An aspartate on a helix, right beside a patch of nonpolar side chains, is the most distinctive residue of this site on TsaE, a tRNA threonylcarbamoyladenosine biosynthesis protein from Bacillota.

The target sequence: MRTVRIRNERETGEFGRQLAEQLNPGDIVALVGDLGTGKTTLTRAIARGLGVTEPVTSPTFTIVKEYRSGRIPLFHFDVYRLKDGEELLETGAQEYFDAGGVCVIEWADQIAELLPDETKVIFISYGEQEGERICQCTF

The starting design, a helical minibinder of 63 residues: MTKAELRALLKEYQEGFQEHFLDHLRNAAENGGASKEAFEDYFRRRAEYKRLIAETREAIARA

Structure prediction before any mutation:
């Protein structure tokens, strides 16, 4: 697992661009971290790196939102409000996992039992300095 | 505990949680899914890690 230190918003943008270059249709990216660590900010950076042109907001109520303006469809999940993977199955939103786009899942540890072994995982935590984040990536 | 000691403890708990999550993914894949017992253990230990992390962050803020 590699560690990336993010010192500011510009570096978040660059990291998101680099991540987007590694993503292919069918990829699932799990973002795991506490409230306020920047999961949505990193999602926006990834989306921009894929060429998404519309504003990206966390779909806390709707669970998933589609973005099709980039080079690959982006399916952005926020599963914070779900109890577990069974509740995701009840919505049917897990069908996006096989819909030929990239899934980016905030709070993915809430639905761990549904995630395939090849899931790309990013752990996000606060760094020691103001504004700093530490990303630990399985890929 | 000093702030430095609390930050080291926070890092230890965060890493423990990360390992627990990744172990759960690996075990489920190897076994074709998680047993009911493994599922319940995962969420129980996840909740404990989240509690320890939150308490340690509060302690850092007060130190």
């Amino acid at each position: 697992m590699r560690t990336v230190r993010i010192r500011n918003e510009r570096e978040t943008g660059e990291f998101g661009r680099q991540l987007a270059e590694q993503l292919n249709p069918g990829d699932i990216v799990a973002l795991v971290g506490d409230l306020g660590t920047g999961k949505t900010t990193l999602t926006r950076a990834i989306a921009r790196g894929l060429g998404v042109t519309e504003p990206v907001t966390s779909p806390t109520f709707t669970i998933v939102k589609e973005y099709r303006s980039g080079r690959i469809p982006l399916f952005h999940f926020d599963v914070y409000r779900l109890k577990d993977g069974e509740e995701l199955l009840e919505t049917g939103a897990q069908e996006y996992f096989d819909a030929g786009g990239v899934c980016v899942i905030e709070w993915a540890d809430q639905i761990a039992e549904l995630l395939p072994d090849e899931t790309k995982v990013i752990f996000i935590s606060y760094g020691e300095q103001e504004g700093e984040r530490i990303c630990q990536c399985t890929f | 505990m000093t702030k430095a000691e609390l930050r080291a403890l926070l890092k230890e708990y965060q890493e423990g949680f990360q390992e627990h999550f990744l172990d759960h993914l690996r075990n489920a894949a190897e076994n074709g899914g998680a047993s009911k017992e493994a599922f319940e253990d995962y969420f129980r230990r996840r909740a404990e890690y989240k509690r320890l992390i939150a308490e340690t962050r509060e302690a850092i803020a007060r130190a």

That aspartate is the target's D109, and the patch comprises V32, A112, L115, V121 and F123. Each mutant is compared with the parent sequence, meaning the best design so far. All structures and outcomes here are computed, and none is measured in a laboratory.

## F17I/F21R/R46G

The binder's F17 rests on target V32 and D109, F21 covers the nonpolar patch, and R46 bonds to D109 and Q110. What does F17I/F21R/R46G do?

It is predicted to destabilize the complex greatly, leaving no reliable pose. A charge in the patch and a glycine in a helix could both be costly, but their effects cannot be separated.

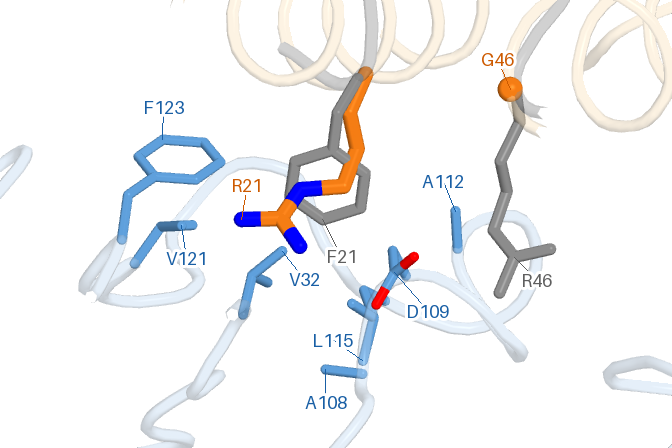
F21R and R46G are laid onto the parent's pose, with old side chains gray, new ones orange, and target residues such as D109 and F123 blue. Throughout, dashed lines are the polar contacts of just the one model drawn; the discussion ignores those that don't recur across predictions.

## F21L

Binder F21, on the first helix, touches target V32, D109, A112, L115, V121 and F123. Can the nonpolar replacement F21L do the same job?

Computed binding goes down sharply, and the binder's placement becomes uncertain. Leucine probably cannot fill the space that the broad aromatic ring occupies.

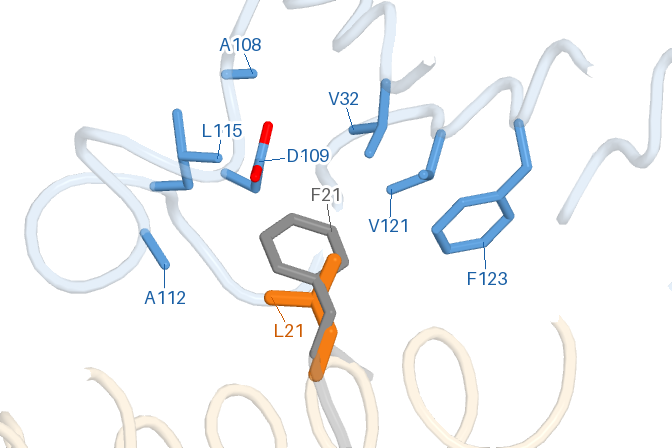
F21L is overlaid on the parent's pose among target V32, A112, L115 and F123.

## Q18S

The binder's Q18 lies against target F123 and hydrogen-bonds to Q136. How does Q18S, still polar, fare?

The predicted effect is strongly negative, with no dependable pose to inspect. Serine may be too short to reach either partner.

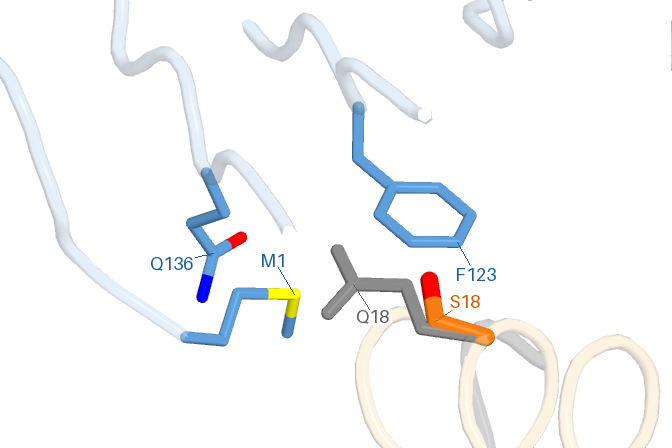
Q18S is placed on the parent's pose near target M1, F123 and Q136.

## L22H/Y42S/R57L

Binder L22 touches target F123 and T138, Y42 meets A112 and bonds to the D109 backbone, and R57 pairs with D34. What follows from L22H/Y42S/R57L?

This mutant is predicted to be very damaging, and its contacts cannot be assigned. Nonpolar packing, a hydrogen bond and a salt bridge are all at stake, so any of the replacements could be responsible.

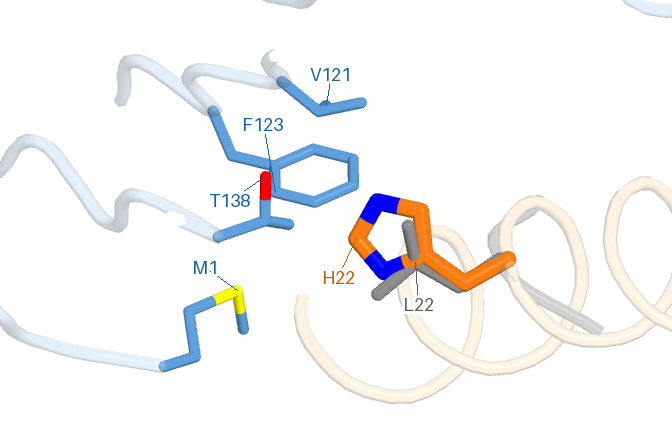
L22H is laid onto the parent's pose beside target V121, F123 and T138.

## L22Q/A29V/R46H

In the parent sequence, L22 sits on target F123 and T138, A29 touches D117, and R46 engages D109 and Q110. How does L22Q/A29V/R46H compare?

Computed binding falls a long way, and no clear arrangement emerges. Histidine, shorter than arginine and mostly neutral, is unlikely to keep the salt bridge to D109, though the other replacements may matter too.

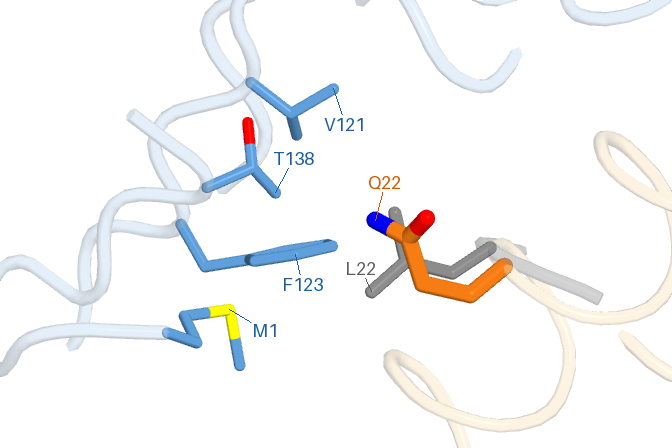
L22Q is superimposed on the parent's pose near target F123 and T138.

## H24M

Binder H24 leans on target A112 from the first helix. Does H24M suit that small nonpolar neighbor?

It is predicted to be very harmful. The mutant has no trustworthy pose, and the modest original contact does not explain so large a loss.

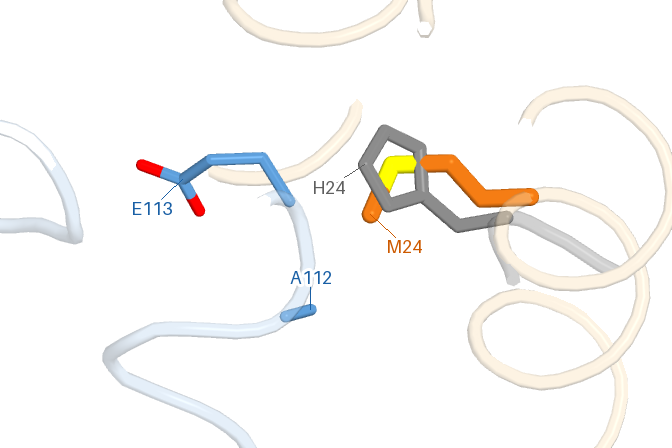
H24M is overlaid on the parent's pose next to target A112 and E113.

## F17Y/Q18Y/K50N

The binder's F17 meets target V32 and D109, Q18 meets F123 and Q136, and K50 forms a salt bridge with D109. What happens with F17Y/Q18Y/K50N?

Together they are predicted to destabilize the complex severely, leaving its geometry in doubt. Crowding by the tyrosines and loss of the positive charge near D109 are both plausible causes.

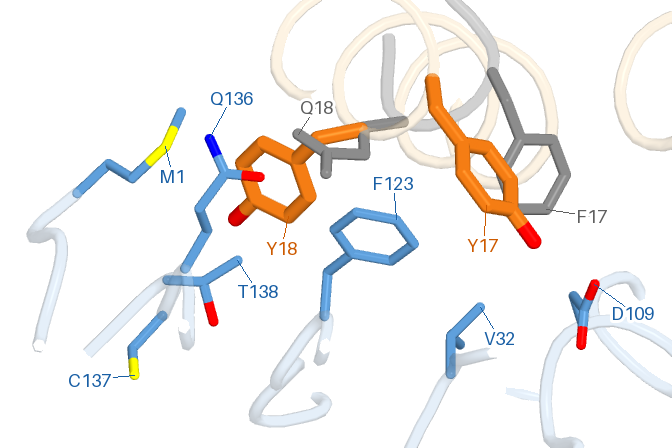
Q18Y and F17Y appear with target V32, D109, F123 and Q136.

## Q18W

Binder Q18 reaches target Q136 and the ring of F123. What if Q18W puts a large ring of its own there?

Computed binding drops steeply, and no contacts can be read with confidence. Since serine also fares poorly, the position may need a side chain that is fairly long but slender.

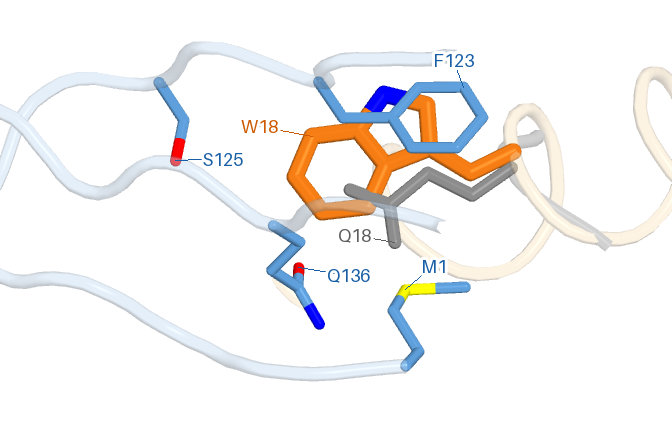
Q18W is shown with target M1, F123, S125 and Q136.

## I53R

On the binder's second helix, I53 only grazes target D34. What does I53R change by offering that aspartate a positive charge?

The predicted effect is heavily negative, and the binder has no settled placement. The contacts do not explain this, but nearby opposite charges evidently do not guarantee a predicted gain.

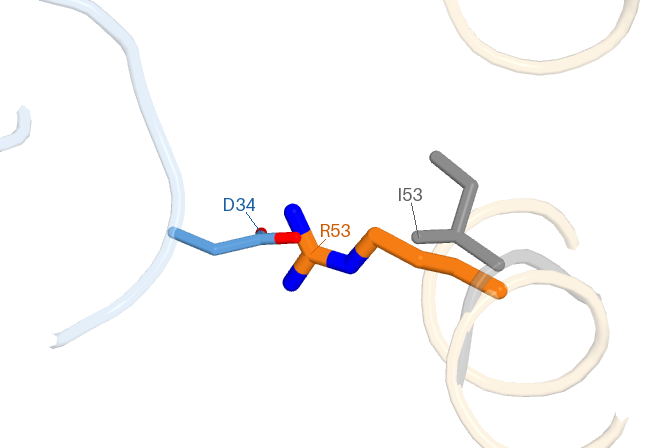
I53R is laid onto the parent's pose by target D34.

## F17L

The ring of binder F17 lies against target V32 and D109. Is the smaller side chain of F17L enough?

The replacement is predicted to be highly damaging, with no credible pose. As at position 21, the size and flat shape of phenylalanine seem to matter beyond its being nonpolar.

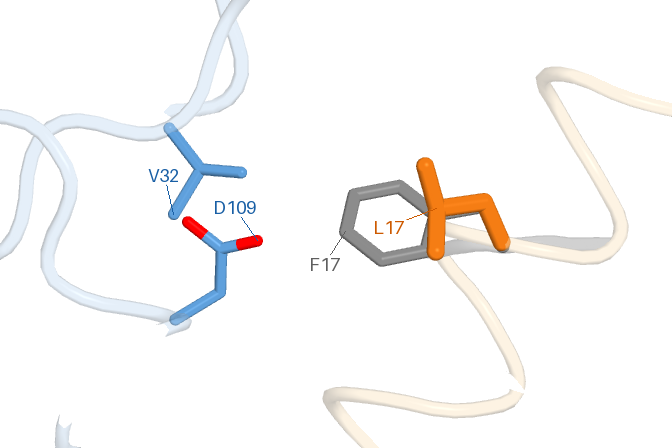
F17L is drawn with target V32 and D109.

## Y13F

Binder Y13 makes no lasting contact with the target. Does removing its hydroxyl with Y13F matter?

Computed binding goes down, plainly though less than in the preceding mutants, and the pose is uncertain. Interface contacts offer no explanation; the hydroxyl might support the binder's own structure.

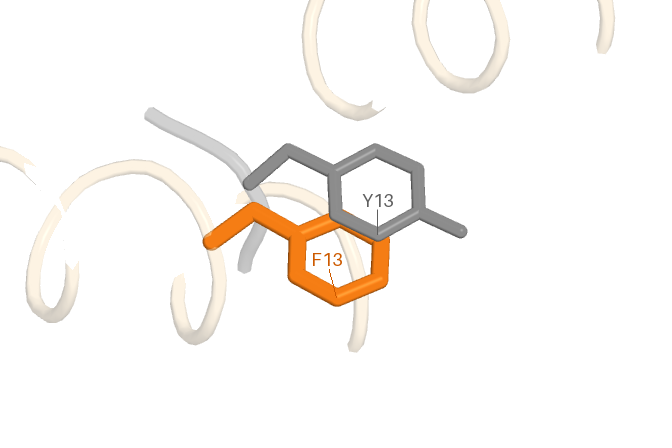
Y13F is shown with no target residue close enough to draw.

## A29N/F39N/R51Q

The binder's A29 touches target D117, F39 rests on D84 and E113, and R51 has no steady partner on the target. Where does A29N/F39N/R51Q lead?

It is predicted to stabilize the complex greatly, and it becomes the parent sequence. N29 lies against target P116 and D117 and hydrogen-bonds to D117 and the L115 backbone. N39 touches E113, while Q51 stays out of the interface. Elsewhere, binder A28 gains contact with E113, H24 leaves A112, and R46 stops packing against Q110 but keeps its hydrogen bond.

An amide can both donate and accept hydrogen bonds, which suits an exposed loop. That makes N29 a plausible contributor, although no mutant isolates it.

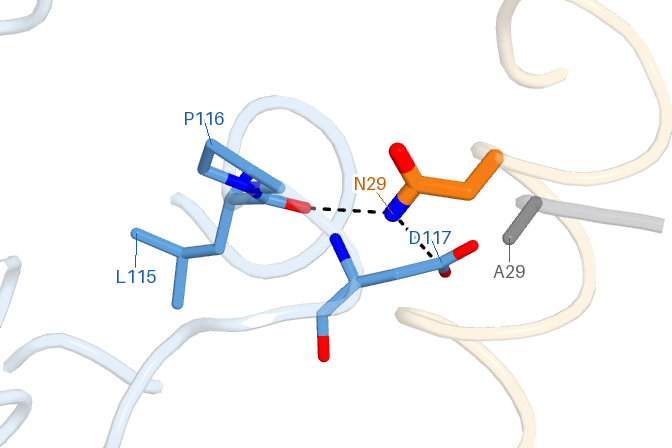
A29N appears beside target L115, P116 and D117.

## F21L/R46Y/K50H

In the new parent sequence, F21 still covers the nonpolar patch, while R46 and K50 pair with target D109. Can this background accommodate F21L/R46Y/K50H?

The combination is predicted to be very harmful and yields no reliable pose. F21L alone is costly in the earlier background, and removing the positive charges around D109 may add to the loss.

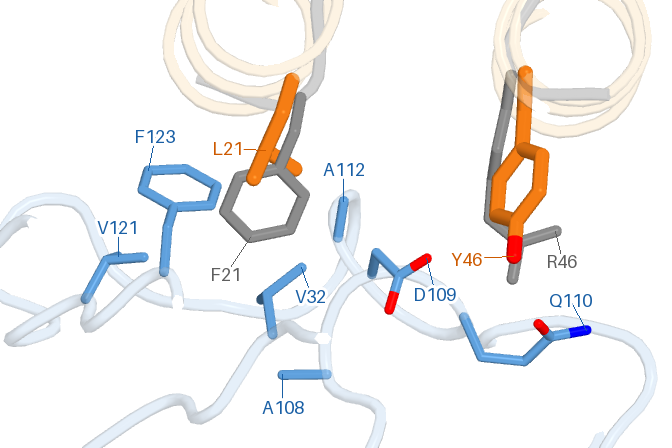
F21L and R46Y are overlaid on the parent's pose near target V32, D109, Q110 and F123.

## R7H/F17K/Q18D

Binder R7 touches target E128, F17 touches V32 and D109, and Q18 engages F123 and Q136. How does the redistribution of charge in R7H/F17K/Q18D play out?

Computed binding goes far down. K17 forms a salt bridge with D109 but leaves V32, D18 keeps F123 but loses Q136, and H7 has no steady contact. Despite some new packing elsewhere, binder K50 loses its bridge to D109, N29 its bond to L115, and A28 its contact with E113. The new salt bridge may merely displace an existing one while sacrificing nonpolar contact.

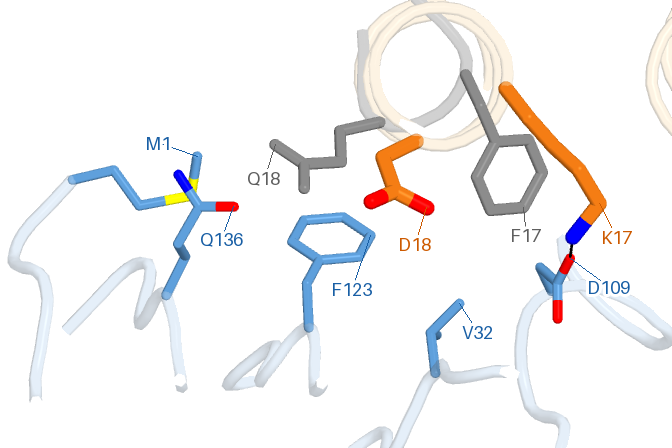
Q18D and F17K are shown with target V32, D109, F123 and Q136.

## L25V

Binder L25, on the first helix, now rests on target L115. What comes of shortening it with L25V?

The replacement is predicted to be advantageous and is carried into the parent sequence. V25 touches both A112 and L115, and binder H24 gains contact with E113, although N29 gives up a hydrogen bond to D117. The compact side chain may let the helix settle more snugly against the target.

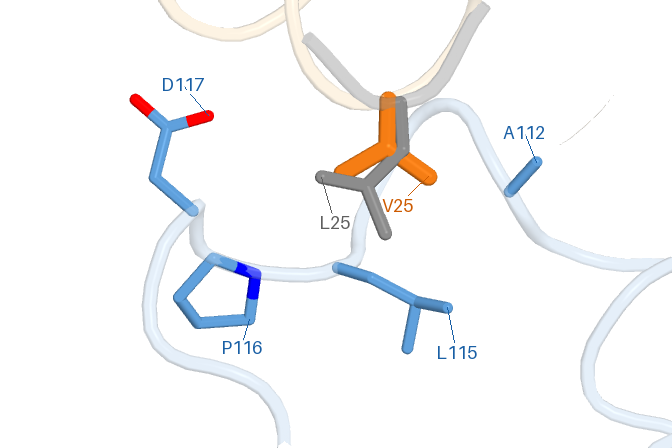
L25V is drawn among target A112, L115, P116 and D117.

## Q18M

The binder's Q18 still packs against target F123 and hydrogen-bonds to Q136. What happens when Q18M removes the amide?

It is predicted to be tolerated, with no clear gain, so the parent sequence keeps glutamine. M18 touches target M1, F123 and Q136. Methionine resembles glutamine in length and flexibility, suggesting that shape matters more than the hydrogen bond, though serine and tryptophan are tested in a different background.

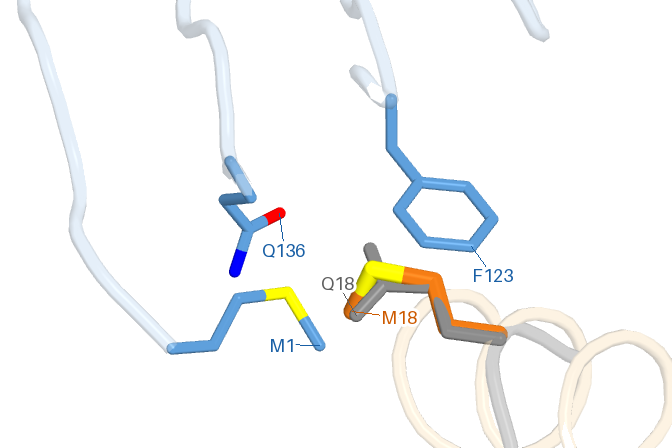
Q18M appears with target M1, F123 and Q136.

## R26K

Binder R26 just brushes target D117. Does R26K make a difference?

Computed binding stays about level, and the replacement is not kept. Lysine preserves both the charge and the marginal contact, which probably explains the lack of change.

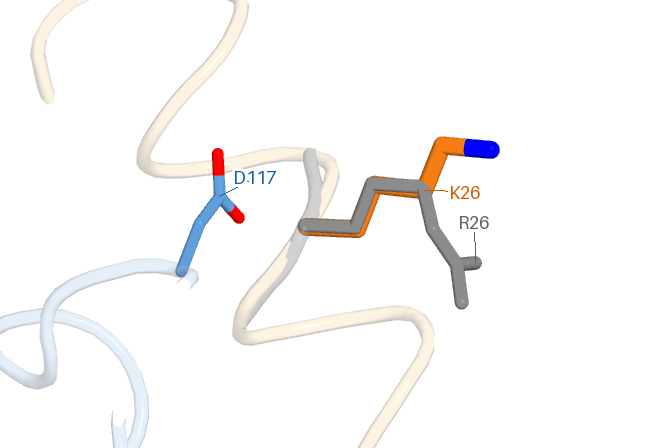
R26K is shown near target D117.

## R7H

In the current parent sequence, R7 lies against target E128 and forms a salt bridge with it. What does R7H do alone?

It is predicted to be harmless, and the parent sequence stays as it is. H7 still touches E128 but makes no salt bridge, so this outlying charge pair probably contributes little.

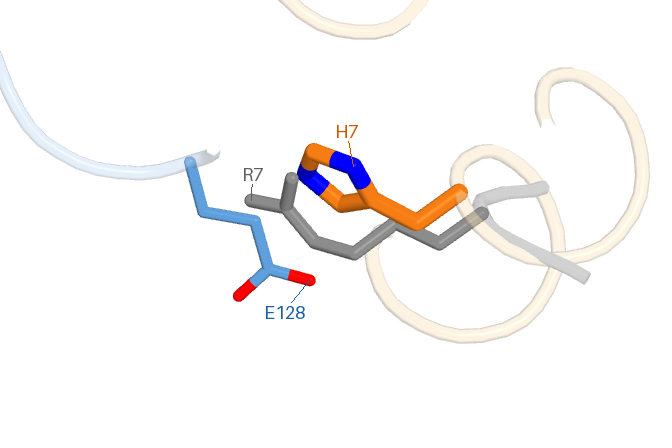
R7H is drawn beside target E128.

## F43R

Binder F43, on the second helix, touches target D84 and Q110. How does F43R fit these polar surroundings?

The predicted effect is neutral, and phenylalanine remains. R43 forms a salt bridge with D84 but no longer touches Q110, and binder N39 loses a hydrogen bond to E113. The gain and the losses may cancel.

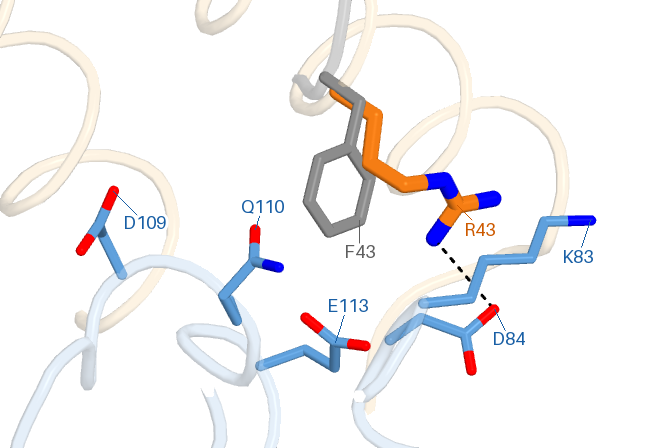
F43R appears among target K83, D84, Q110 and E113.

## What the target wants

The best design overall carries L25V/A29N/F39N/R51Q and is predicted to bind far better than the start.

Its sequence: MTKAELRALLKEYQEGFQEHFLDHVRNANENGGASKEANEDYFRRRAEYKQLIAETREAIARA

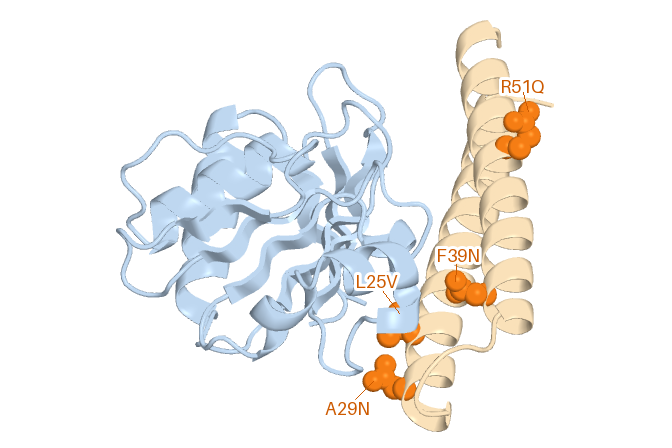
The whole final complex is shown with the target pale blue, the binder pale orange, and side chains that differ from the start as orange spheres.

The predictions favor phenylalanine at binder positions 17 and 21, over target V32 and the surrounding nonpolar patch; even leucine is costly at either. Beside them, they favor compact valine at 25 and a long, slender side chain at 18, either glutamine or methionine. Binder L22 extends this surface to target F123 and T138.

Around target D109, the best design keeps positive charges at binder positions 46 and 50 and a hydrogen bond from Y42. Its N29 bonds to the backbone of target L115 and D117, and its N39 bonds to E113. These positions change only in combination, so their individual importance is less certain.

Binder positions 7, 26 and 43 accept the replacements tried, with no predicted gain. The predictions argue against very small or bulky residues at 18, and against trading established packing for a possible salt bridge. They also disfavor Y13F, H24M and I53R, so a residue with little or no target contact should not be assumed free to change.